Designing a nanobody against a Cyanobium DOMON-like protein

A glutamate, set beside a tryptophan in a helical stretch, is the landmark of this site on a DOMON-like domain-containing protein from an unclassified Cyanobium. Nearby are strands bearing leucines and a tyrosine, along with several loops. All structures and effects described here are computed predictions about the interface, not measurements.

Target sequence: MARHPFELVPFPDPTPTDSTASGPTTALTNPKLTIQGQLSLDPREQGGPALELLIELTTAAGHPGLEALLIPEAQATPGAPRRDGLWEHTCLECFVAPAGQPSYLEFNLCPDGAWNVYALEGYRQGLKPAAGFDALPFDCQRSASALSLSLRCQLPEAWATATAFDWQVSAVLEQRGGLLSYWALRHPAGAADFHARPQWTQASPL

Starting nanobody: QVQLVETGGGLVQPGGSLRLSCTASGFIFDGGSMTWYRQAPGKQRELVAVIKAYSGETNYTDSVRGRFTISRDNTKNMVYLQMNSLKPEDTAVYYCNVNFGGSWGQGTQVTVSS

In silico complex, binder last:
């Protein structure tokens, strides 16, 4: 089982034009936040590989960190149905596909326990709820200075013969006032676009 | 790249109204938001209003809540800020922005004075 550690980077705040440069852009910057974790793909189960994902968001000592964020409170409702639009609020995400295939899954995980898994046929094409996911249990724990999320699920049986995977891990963090920040392994130039396949980790072997 | 053009500013008396417009182009939208900010002379740029692209949910800073309305026309990639009951403290250069990146536009000046 190969474990892949990662750290997410924020998409940078917009830079003002020269004619408007009298104010700092730091009002758009999150506090000193670190988002780290690891991903693994384990072929030991029959059917598709097991996906394991651990994500931890932490703040530097002495910074308000998580208090500046809107983190939905946990709702302990086992078997909660899918929910759309999770990315408009604090949401942890994972994208995964067999290497060389255009189709992929997008996992959306909200700290309140809501989830969705979308299947896409190619870059932002054919988005629909992924078949085979009736529930998606994951653990999410938070304190004043940390938010942890762990997921273990089985990927589709159709992927049982895949030998390498492309993947992305990302996060959308909502600040007070509704402003969003975007975090990923890497960002394309000019846009926070988590679907941009060249920015994913490529061809990780099982 | 995202390109932003703000229009609709001007001089208005206290209690008056203005409607600002923002055209965003070069924008591939799937989960972002559009925002209005303002910067008064000698002050830091501050958030005014946010609109979420999927749900249409809005948020406002306390000083404008109930007086300003952010809205979006998805068919035209335009965002608006309707400003009513304007006060002298609303005097600022107003900017729109998108969370996916890009740069600031030139902004549009709003001046509220008697």
């Amino acid at each position: 089982m190969a474990r892949h550690p990662f750290e997410l980077v924020p998409f940078p705040d917009p830079t003002p034009t020269d004619s408007t440069a009298s104010g700092p852009t730091t009002a758009l910057t999150n506090p000193k936040l670190t988002i780290q974790g690891q991903l693994s793909l384990d072929p030991r189960e029959q059917g598709g590989p097991a996906l394991e994902l651990l994500i931890e968001l932490t703040t530097a000592a002495g910074h308000p960190g998580l208090e500046a964020l809107l983190i939905p409170e946990a709702q302990a409702t086992p078997g909660a149905p899918r929910r759309d639009g999770l990315w408009e609020h604090t949401c942890l995400e994972c994208f995964v596909a067999p290497a060389g295939q255009p189709s992929y899954l997008e996992f959306n995980l909200c700290p309140d326990g809501a989830w969705n898994v979308y299947a896409l046929e190619g870059y932002r094409q054919g988005l629909k709820p992924a078949a085979g996911f009736d529930a998606l249990p994951f653990d999410c724990q938070r304190s004043a200075s940390a938010l942890s999320l762990s997921l273990r699920c089985q990927l589709p049986e159709a992927w049982a013969t895949a030998t390498a995977f492309d993947w992305q891990v990302s996060a959308v963090l909502e600040q007070r006032g509704g402003l969003l920040s975007y975090w990923a392994l890497r960002h394309p130039a000019g846009a926070a676009d988590f679907h941009a396949r060249p920015q994913w980790t490529q061809a990780s072997p099982l | 790249q995202v390109q932003l053009v703000e229009t609709g500013g001007g001089l208005v008396q206290p209690g008056g109204s203005l409607r600002l417009s923002c055209t965003a182009s070069g924008f591939i939208f799937d989960g972002g938001s559009m925002t209005w900010y303002r910067q008064a002379p000698g002050k830091q740029r501050e958030l005014v209003a946010v609109i979420k692209a999927y749900s249409g949910e809005t948020n406002y800073t306390d000083s404008v809540r109930g007086r300003f309305t952010i809205s979006r026309d998805n068919t035209k990639n335009m965002v608006y800020l309707q400003m009513n009951s304007l006060k002298p403290e609303d005097t600022a250069v107003y900017y729109c922005n998108v969370n996916f990146g890009g740069s600031w536009g030139q902004g549009t000046q709003v001046t509220v004075s008697s």

Residues are numbered sequentially along each chain, not by an antibody scheme. Each mutant is made from, and compared with, the template, meaning the best design so far. Substitutions are always in the nanobody, in its framework or its CDR loops.

Problem: How does S55P + N59I, in CDR2, compare with the starting design?

Solution: It scores far below it and is dropped. In the template, Ser55 hydrogen-bonds to target Glu88 through both backbone and side chain, and Asn59 rests on target Gly177. The mutant has no reliably placed complex. Proline lacks both a backbone NH and a hydroxyl, making it a suspect, but the substitutions are not tested separately.

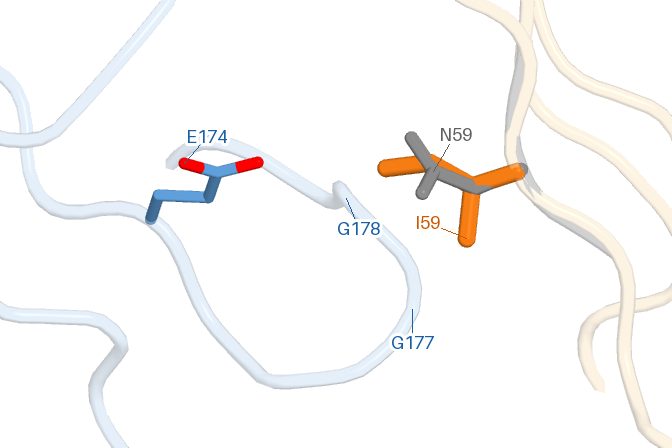
N59I is laid onto the template's pose near target Glu174, Gly177 and Gly178, with the old side chain gray, the new one orange and target residues blue. Only one of the repeated predictions is pictured each time, with dashes for its possible hydrogen bonds; the text follows the consensus of the predictions, so the two can differ.

Problem: What does N99D + G101T do in CDR3?

Solution: Computed binding goes up, and this mutant becomes the template. Asn99 lies against target Leu180 and Tyr182 and hydrogen-bonds to the Leu180 backbone. Asp99 keeps the Tyr182 packing and bonds to that residue instead, plausibly because a carboxylate suits a tyrosine hydroxyl. Thr101, like the glycine, only grazes the target, and nanobody Val50 loses its packing on target Gly178. The credit belongs to the pair.

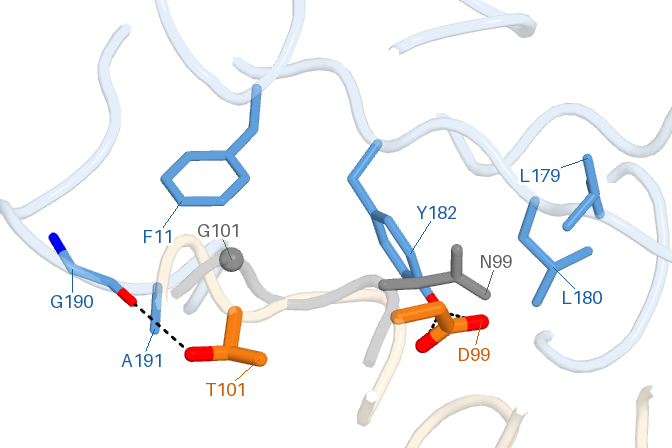
N99D + G101T is shown with target Phe11, Leu180, Tyr182 and Gly190.

Problem: What follows from S55R in CDR2 and G102W in CDR3, made together?

Solution: S55R + G102W is predicted to bind far worse and is set aside. Where Gly102 only brushes target Phe11, Trp102 packs against Phe11, Pro14 and Gly190 and makes a backbone hydrogen bond with Gly190. However, Arg55 loses the serine's bonds to target Glu88, and nanobody Tyr54 comes off target Trp87. The new contacts apparently cannot make up for a loosened CDR2.

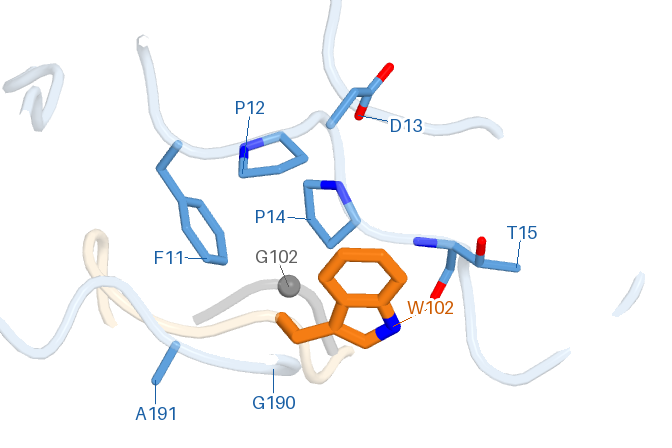
G102W is shown with target Phe11, Pro14 and Gly190.

Problem: How does Y54F + T101D, spanning CDR2 and CDR3, fare?

Solution: It scores below the template, which stays. Phe54 keeps the tyrosine's packing on target Asp84, Gly85, Trp87 and Glu88, as well as its backbone bond to Glu88. Asp101 is as peripheral as the threonine. The contacts do not explain the decline.

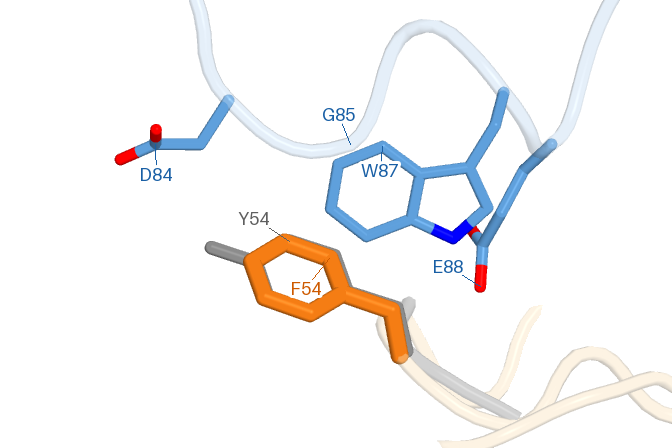
Y54F is shown with target Asp84, Gly85, Trp87 and Glu88.

Problem: What is the effect of D30Y + G32A in CDR1?

Solution: The pair is predicted to be very harmful and is discarded. In the template, Asp30 skims target Trp87, while Gly32 lightly meets Trp87, Glu88, Leu180 and Tyr182. The mutant's position on the target is uncertain. Added bulk at either place could be responsible.

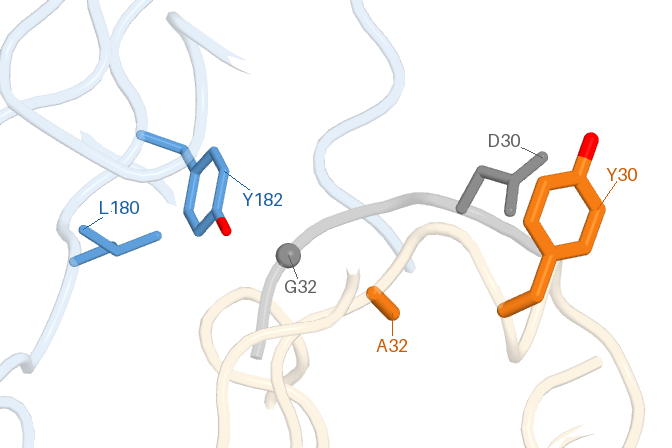
D30Y + G32A is laid onto the template's pose beside target Leu180 and Tyr182.

Problem: What happens with Y54H in CDR2 plus D99E in CDR3?

Solution: With Y54H + D99E, computed binding goes down sharply, so the template stands. Tyr54 normally covers the target's patch around Trp87, and Asp99 bonds to target Tyr182. No trustworthy pose emerges once the ring is smaller and the acid longer. Either change may spoil the fit.

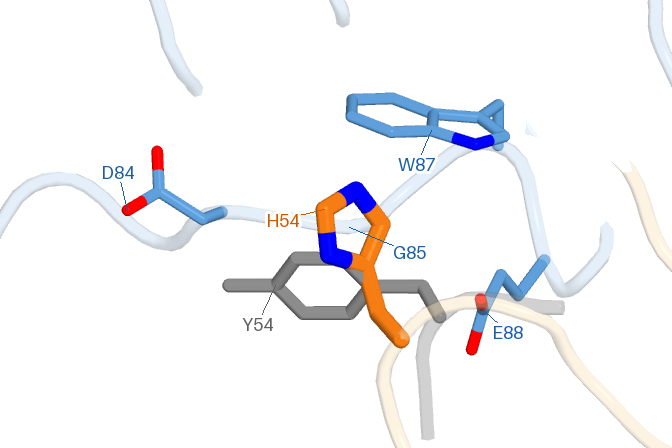
Y54H is shown with target Asp84, Gly85, Trp87 and Glu88.

Problem: How does G102E alone affect CDR3?

Solution: It is predicted to be harmless, but brings no gain and is not kept. Glu102 replaces the glycine's faint touch with packing on target Phe11 and Pro12 and a backbone bond to target Gly190. There is evidently room here, yet more contact need not raise predicted affinity.

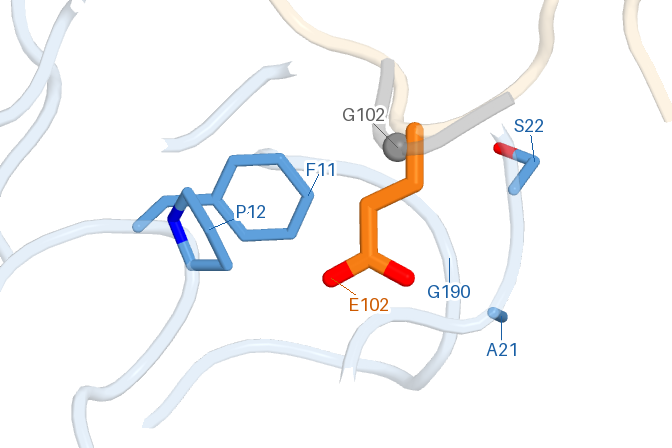
G102E is shown with target Phe11, Pro12 and Gly190.

Problem: What does S33V do in CDR1?

Solution: This mutant scores above the template and replaces it. Ser33 only grazes target Gly178, Leu180 and Tyr182, whereas Val33 packs against Leu180. A small hydrophobic side chain probably covers that leucine better than a hydroxyl can.

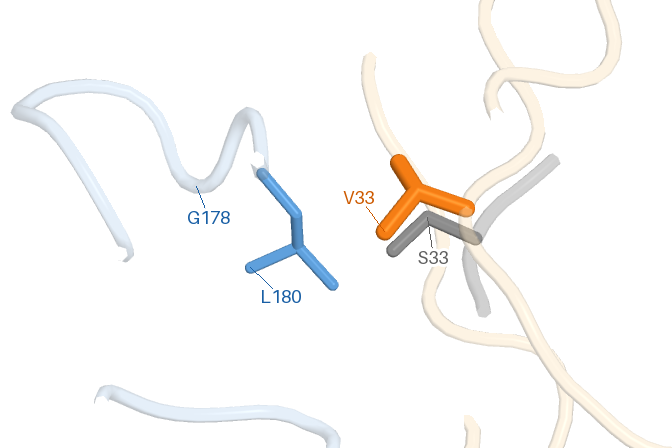
S33V is shown with target Gly178 and Leu180.

Problem: How does CDR2 respond to S55V + N59D?

Solution: The mutant is predicted to bind worse and is left behind. Val55 keeps the backbone bond to target Glu88 and packs on target Gly85, but loses the serine's side-chain bond. Asp59 rests on target Gly177 as the asparagine does. The missing hydroxyl or the added charge may be the cost, which comes even though nanobody Asp30 gains a salt bridge to target Arg124 and nanobody Gly32 a backbone bond to Glu88.

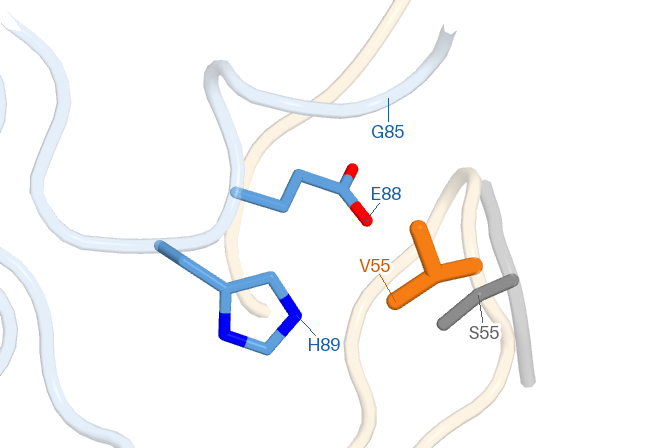
S55V is shown with target Gly85, Glu88 and His89.

Problem: What comes of G32S in CDR1?

Solution: It falls far below the template and is rejected. Gly32 lightly touches target Glu88 and Tyr182, while Ser32 holds no lasting contact. Nanobody Ile28 and Thr101 gain contacts, but nanobody Lys52 leaves target Gly178 and Tyr54 leaves target Trp87. A side chain here seems to disturb the seating of CDR2.

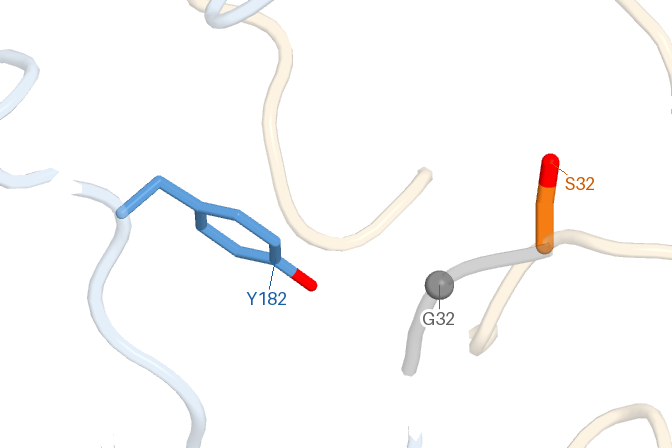
G32S is shown with target Tyr182.

Problem: What is predicted for K52H in CDR2?

Solution: Computed binding goes down steeply, and the lysine stays. Lys52 forms a salt bridge with target Glu174, hydrogen-bonds to the backbone of target Glu88, and packs on Glu88 and Gly178. His52 retains only the Glu88 packing. Shorter and mostly neutral, histidine probably cannot link the two glutamates, and a regained bridge from nanobody Asp30 to target Arg124 does not compensate.

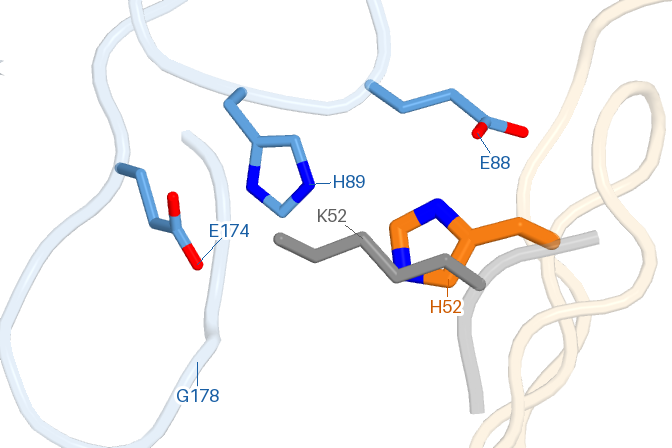
K52H is shown with target Glu88, His89, Glu174 and Gly178.

Problem: How does F100R fare in CDR3?

Solution: It is predicted to be helpful and gives the new template. Arg100 preserves the phenylalanine's packing on target Tyr182 and its backbone bond with target Ala192, and adds a side-chain bond to the Ala192 backbone. Nanobody Asp30 also bridges to target Arg124. These gains appear to outweigh bringing Arg100 close to the like charge of Arg124.

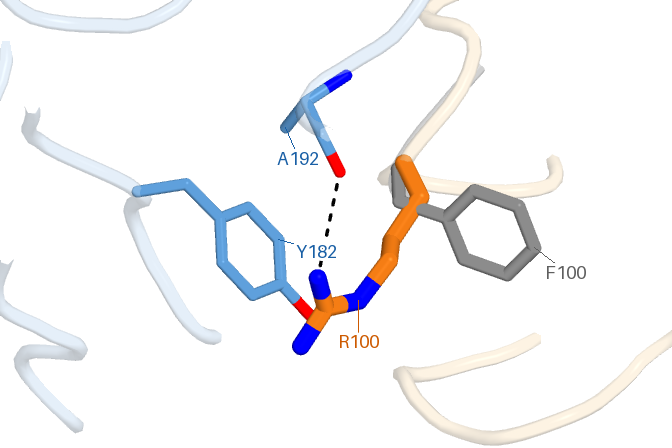
F100R is shown with target Tyr182 and Ala192.

Problem: What does G32E do in CDR1?

Solution: The mutant is predicted to bind much worse and is not retained. Glu32 only brushes target Arg124, in place of the glycine's light contacts with target Glu88 and Tyr182. Nanobody Tyr54 gains packing on target Asp84, but the Asp30 salt bridge, the Lys52 packing on target Gly178 and the Asp99 bond to Tyr182 all disappear. As with serine, the damage spreads, suggesting that this position needs glycine's small size or backbone freedom.

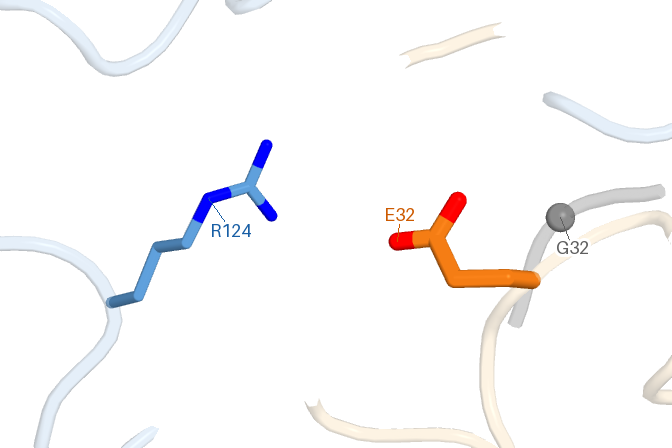
G32E is shown with target Arg124, the old nanobody being laid onto the new pose.

Problem: What is the effect of S55T in CDR2?

Solution: It scores level with the template, so serine remains. Thr55 keeps both the backbone and side-chain bonds to target Glu88, and nanobody Gly32 adds a backbone bond to the same residue. Of the replacements tried here, only threonine preserves the hydroxyl, which may be why it is tolerated.

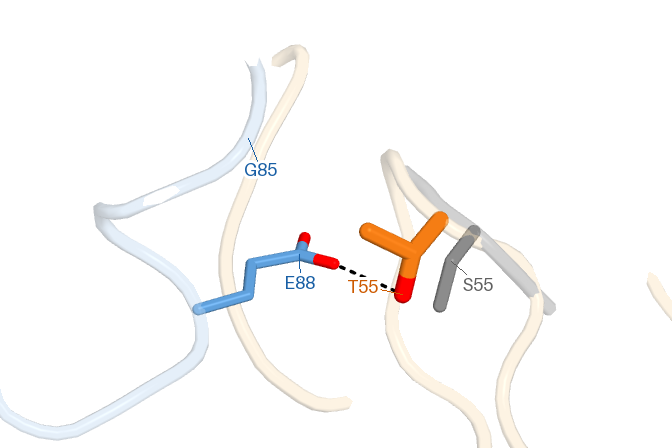
S55T is shown with target Gly85 and Glu88.

Problem: How does N97G, at the base of CDR3, compare?

Solution: Computed binding barely moves, and the template is unchanged. Asn97 has no persistent target contact in the template, and Gly97 only skims target Pro24. Nanobody Arg100 gains packing on target Ala192, and framework Trp104 on Pro24, without a net benefit. The asparagine seems dispensable.

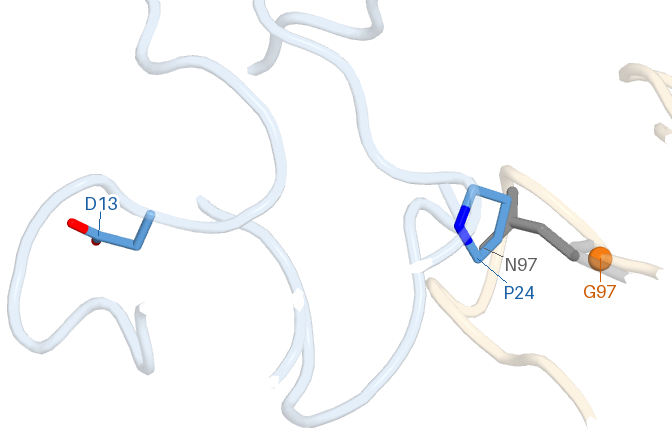
N97G is shown with target Asp13 and Pro24.

Problem: What happens with R100M in CDR3?

Solution: The substitution is predicted to be harmless, though no better, and arginine stays. Met100 keeps the packing on target Tyr182 and the backbone bond with target Ala192. It gives up the side-chain hydrogen bond but also escapes the like charge of target Arg124, and these effects may cancel. A long, flexible side chain may matter more here than a positive charge.

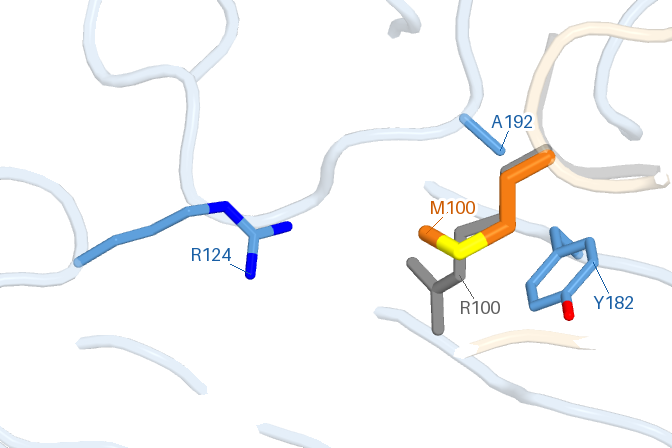
R100M is shown with target Arg124, Tyr182 and Ala192.

Problem: What does V50N do in CDR2?

Solution: It scores about the same as the template and is not adopted. Val50 lies loosely by target Gly177, Gly178 and Leu179. Asn50 hydrogen-bonds to the Gly177 backbone, as nanobody Asn59 now does too. Bonds to the target may merely replace bonds to water.

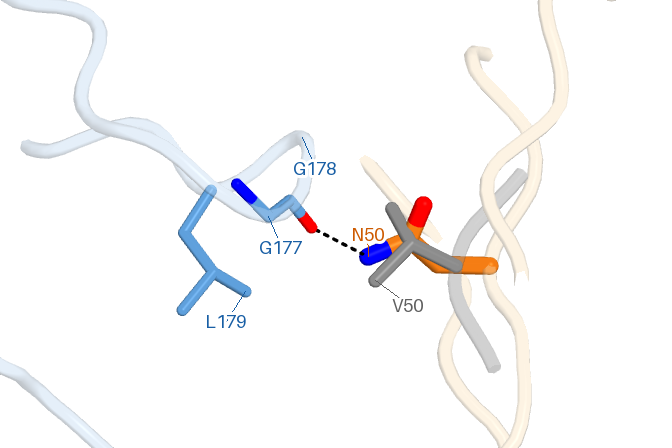
V50N is shown with target Gly177, Gly178 and Leu179.

Problem: How does K52D fare in CDR2?

Solution: It is predicted to be very harmful, and the template holds. With the lysine that links target Glu88 and Glu174 gone, the complex cannot be placed with confidence. Aspartate is short and would bring negative charge toward both acids. Together with the histidine result, this points to a need for reach and positive charge.

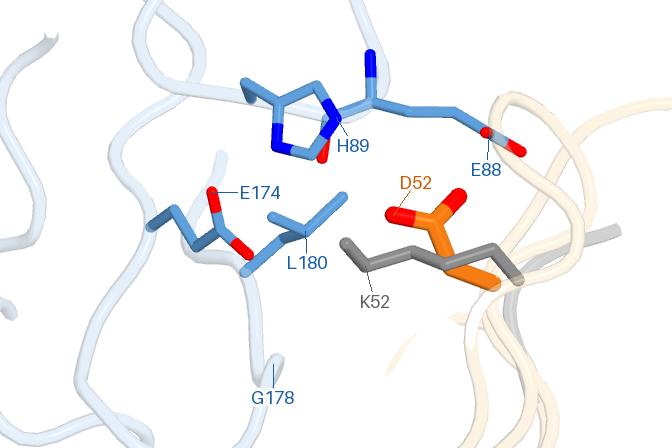
K52D is laid onto the template's pose beside target Glu88, His89, Glu174, Gly178 and Leu180.

The best design overall carries S33V + N99D + F100R + G101T. It is predicted to bind far better than the starting nanobody, and its interface is modelled with confidence.

Final nanobody: QVQLVETGGGLVQPGGSLRLSCTASGFIFDGGVMTWYRQAPGKQRELVAVIKAYSGETNYTDSVRGRFTISRDNTKNMVYLQMNSLKPEDTAVYYCNVDRTGSWGQGTQVTVSS

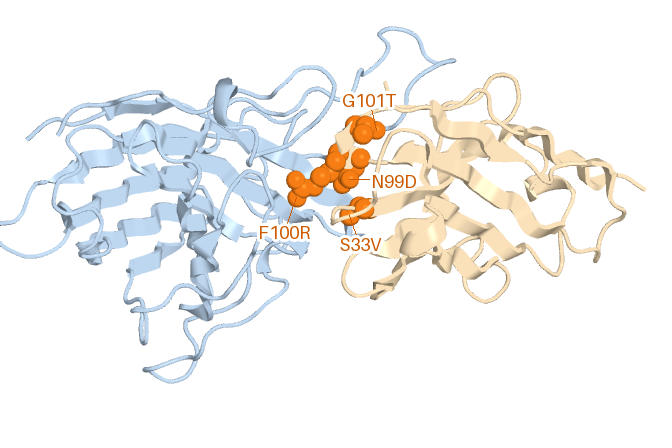
The whole final complex is shown with the target pale blue, the nanobody pale orange and the side chains that differ from the start as orange spheres.

The predictions favor a binder anchored on target Glu88. Nanobody positions 52 to 55 all hydrogen-bond to it, with a long, positive lysine at 52 that also reaches target Glu174, an aromatic ring at 54 against target Trp87, and serine or threonine at 55. Tyrosine is the safest choice at 54, although its replacements are tested only in pairs.

On the neighboring strand, they favor a small hydrophobic residue at nanobody position 33 against target Leu180. Target Tyr182 is met by Asp99, introduced together with Thr101, and by arginine or methionine at 100, whose backbone bonds to target Ala192. Nanobody Asp30 supplies a salt bridge to target Arg124 that comes and goes among the models.

The predictions argue against replacing the nanobody's Gly32, shortening Lys52 or removing its charge, and probably against losing the hydroxyl at 55. The substitutions tried singly at 50, 97 and 102 bring no computed gain, and extra peripheral contacts do not appear to repay a weakened hold around the target's Trp87 and Glu88.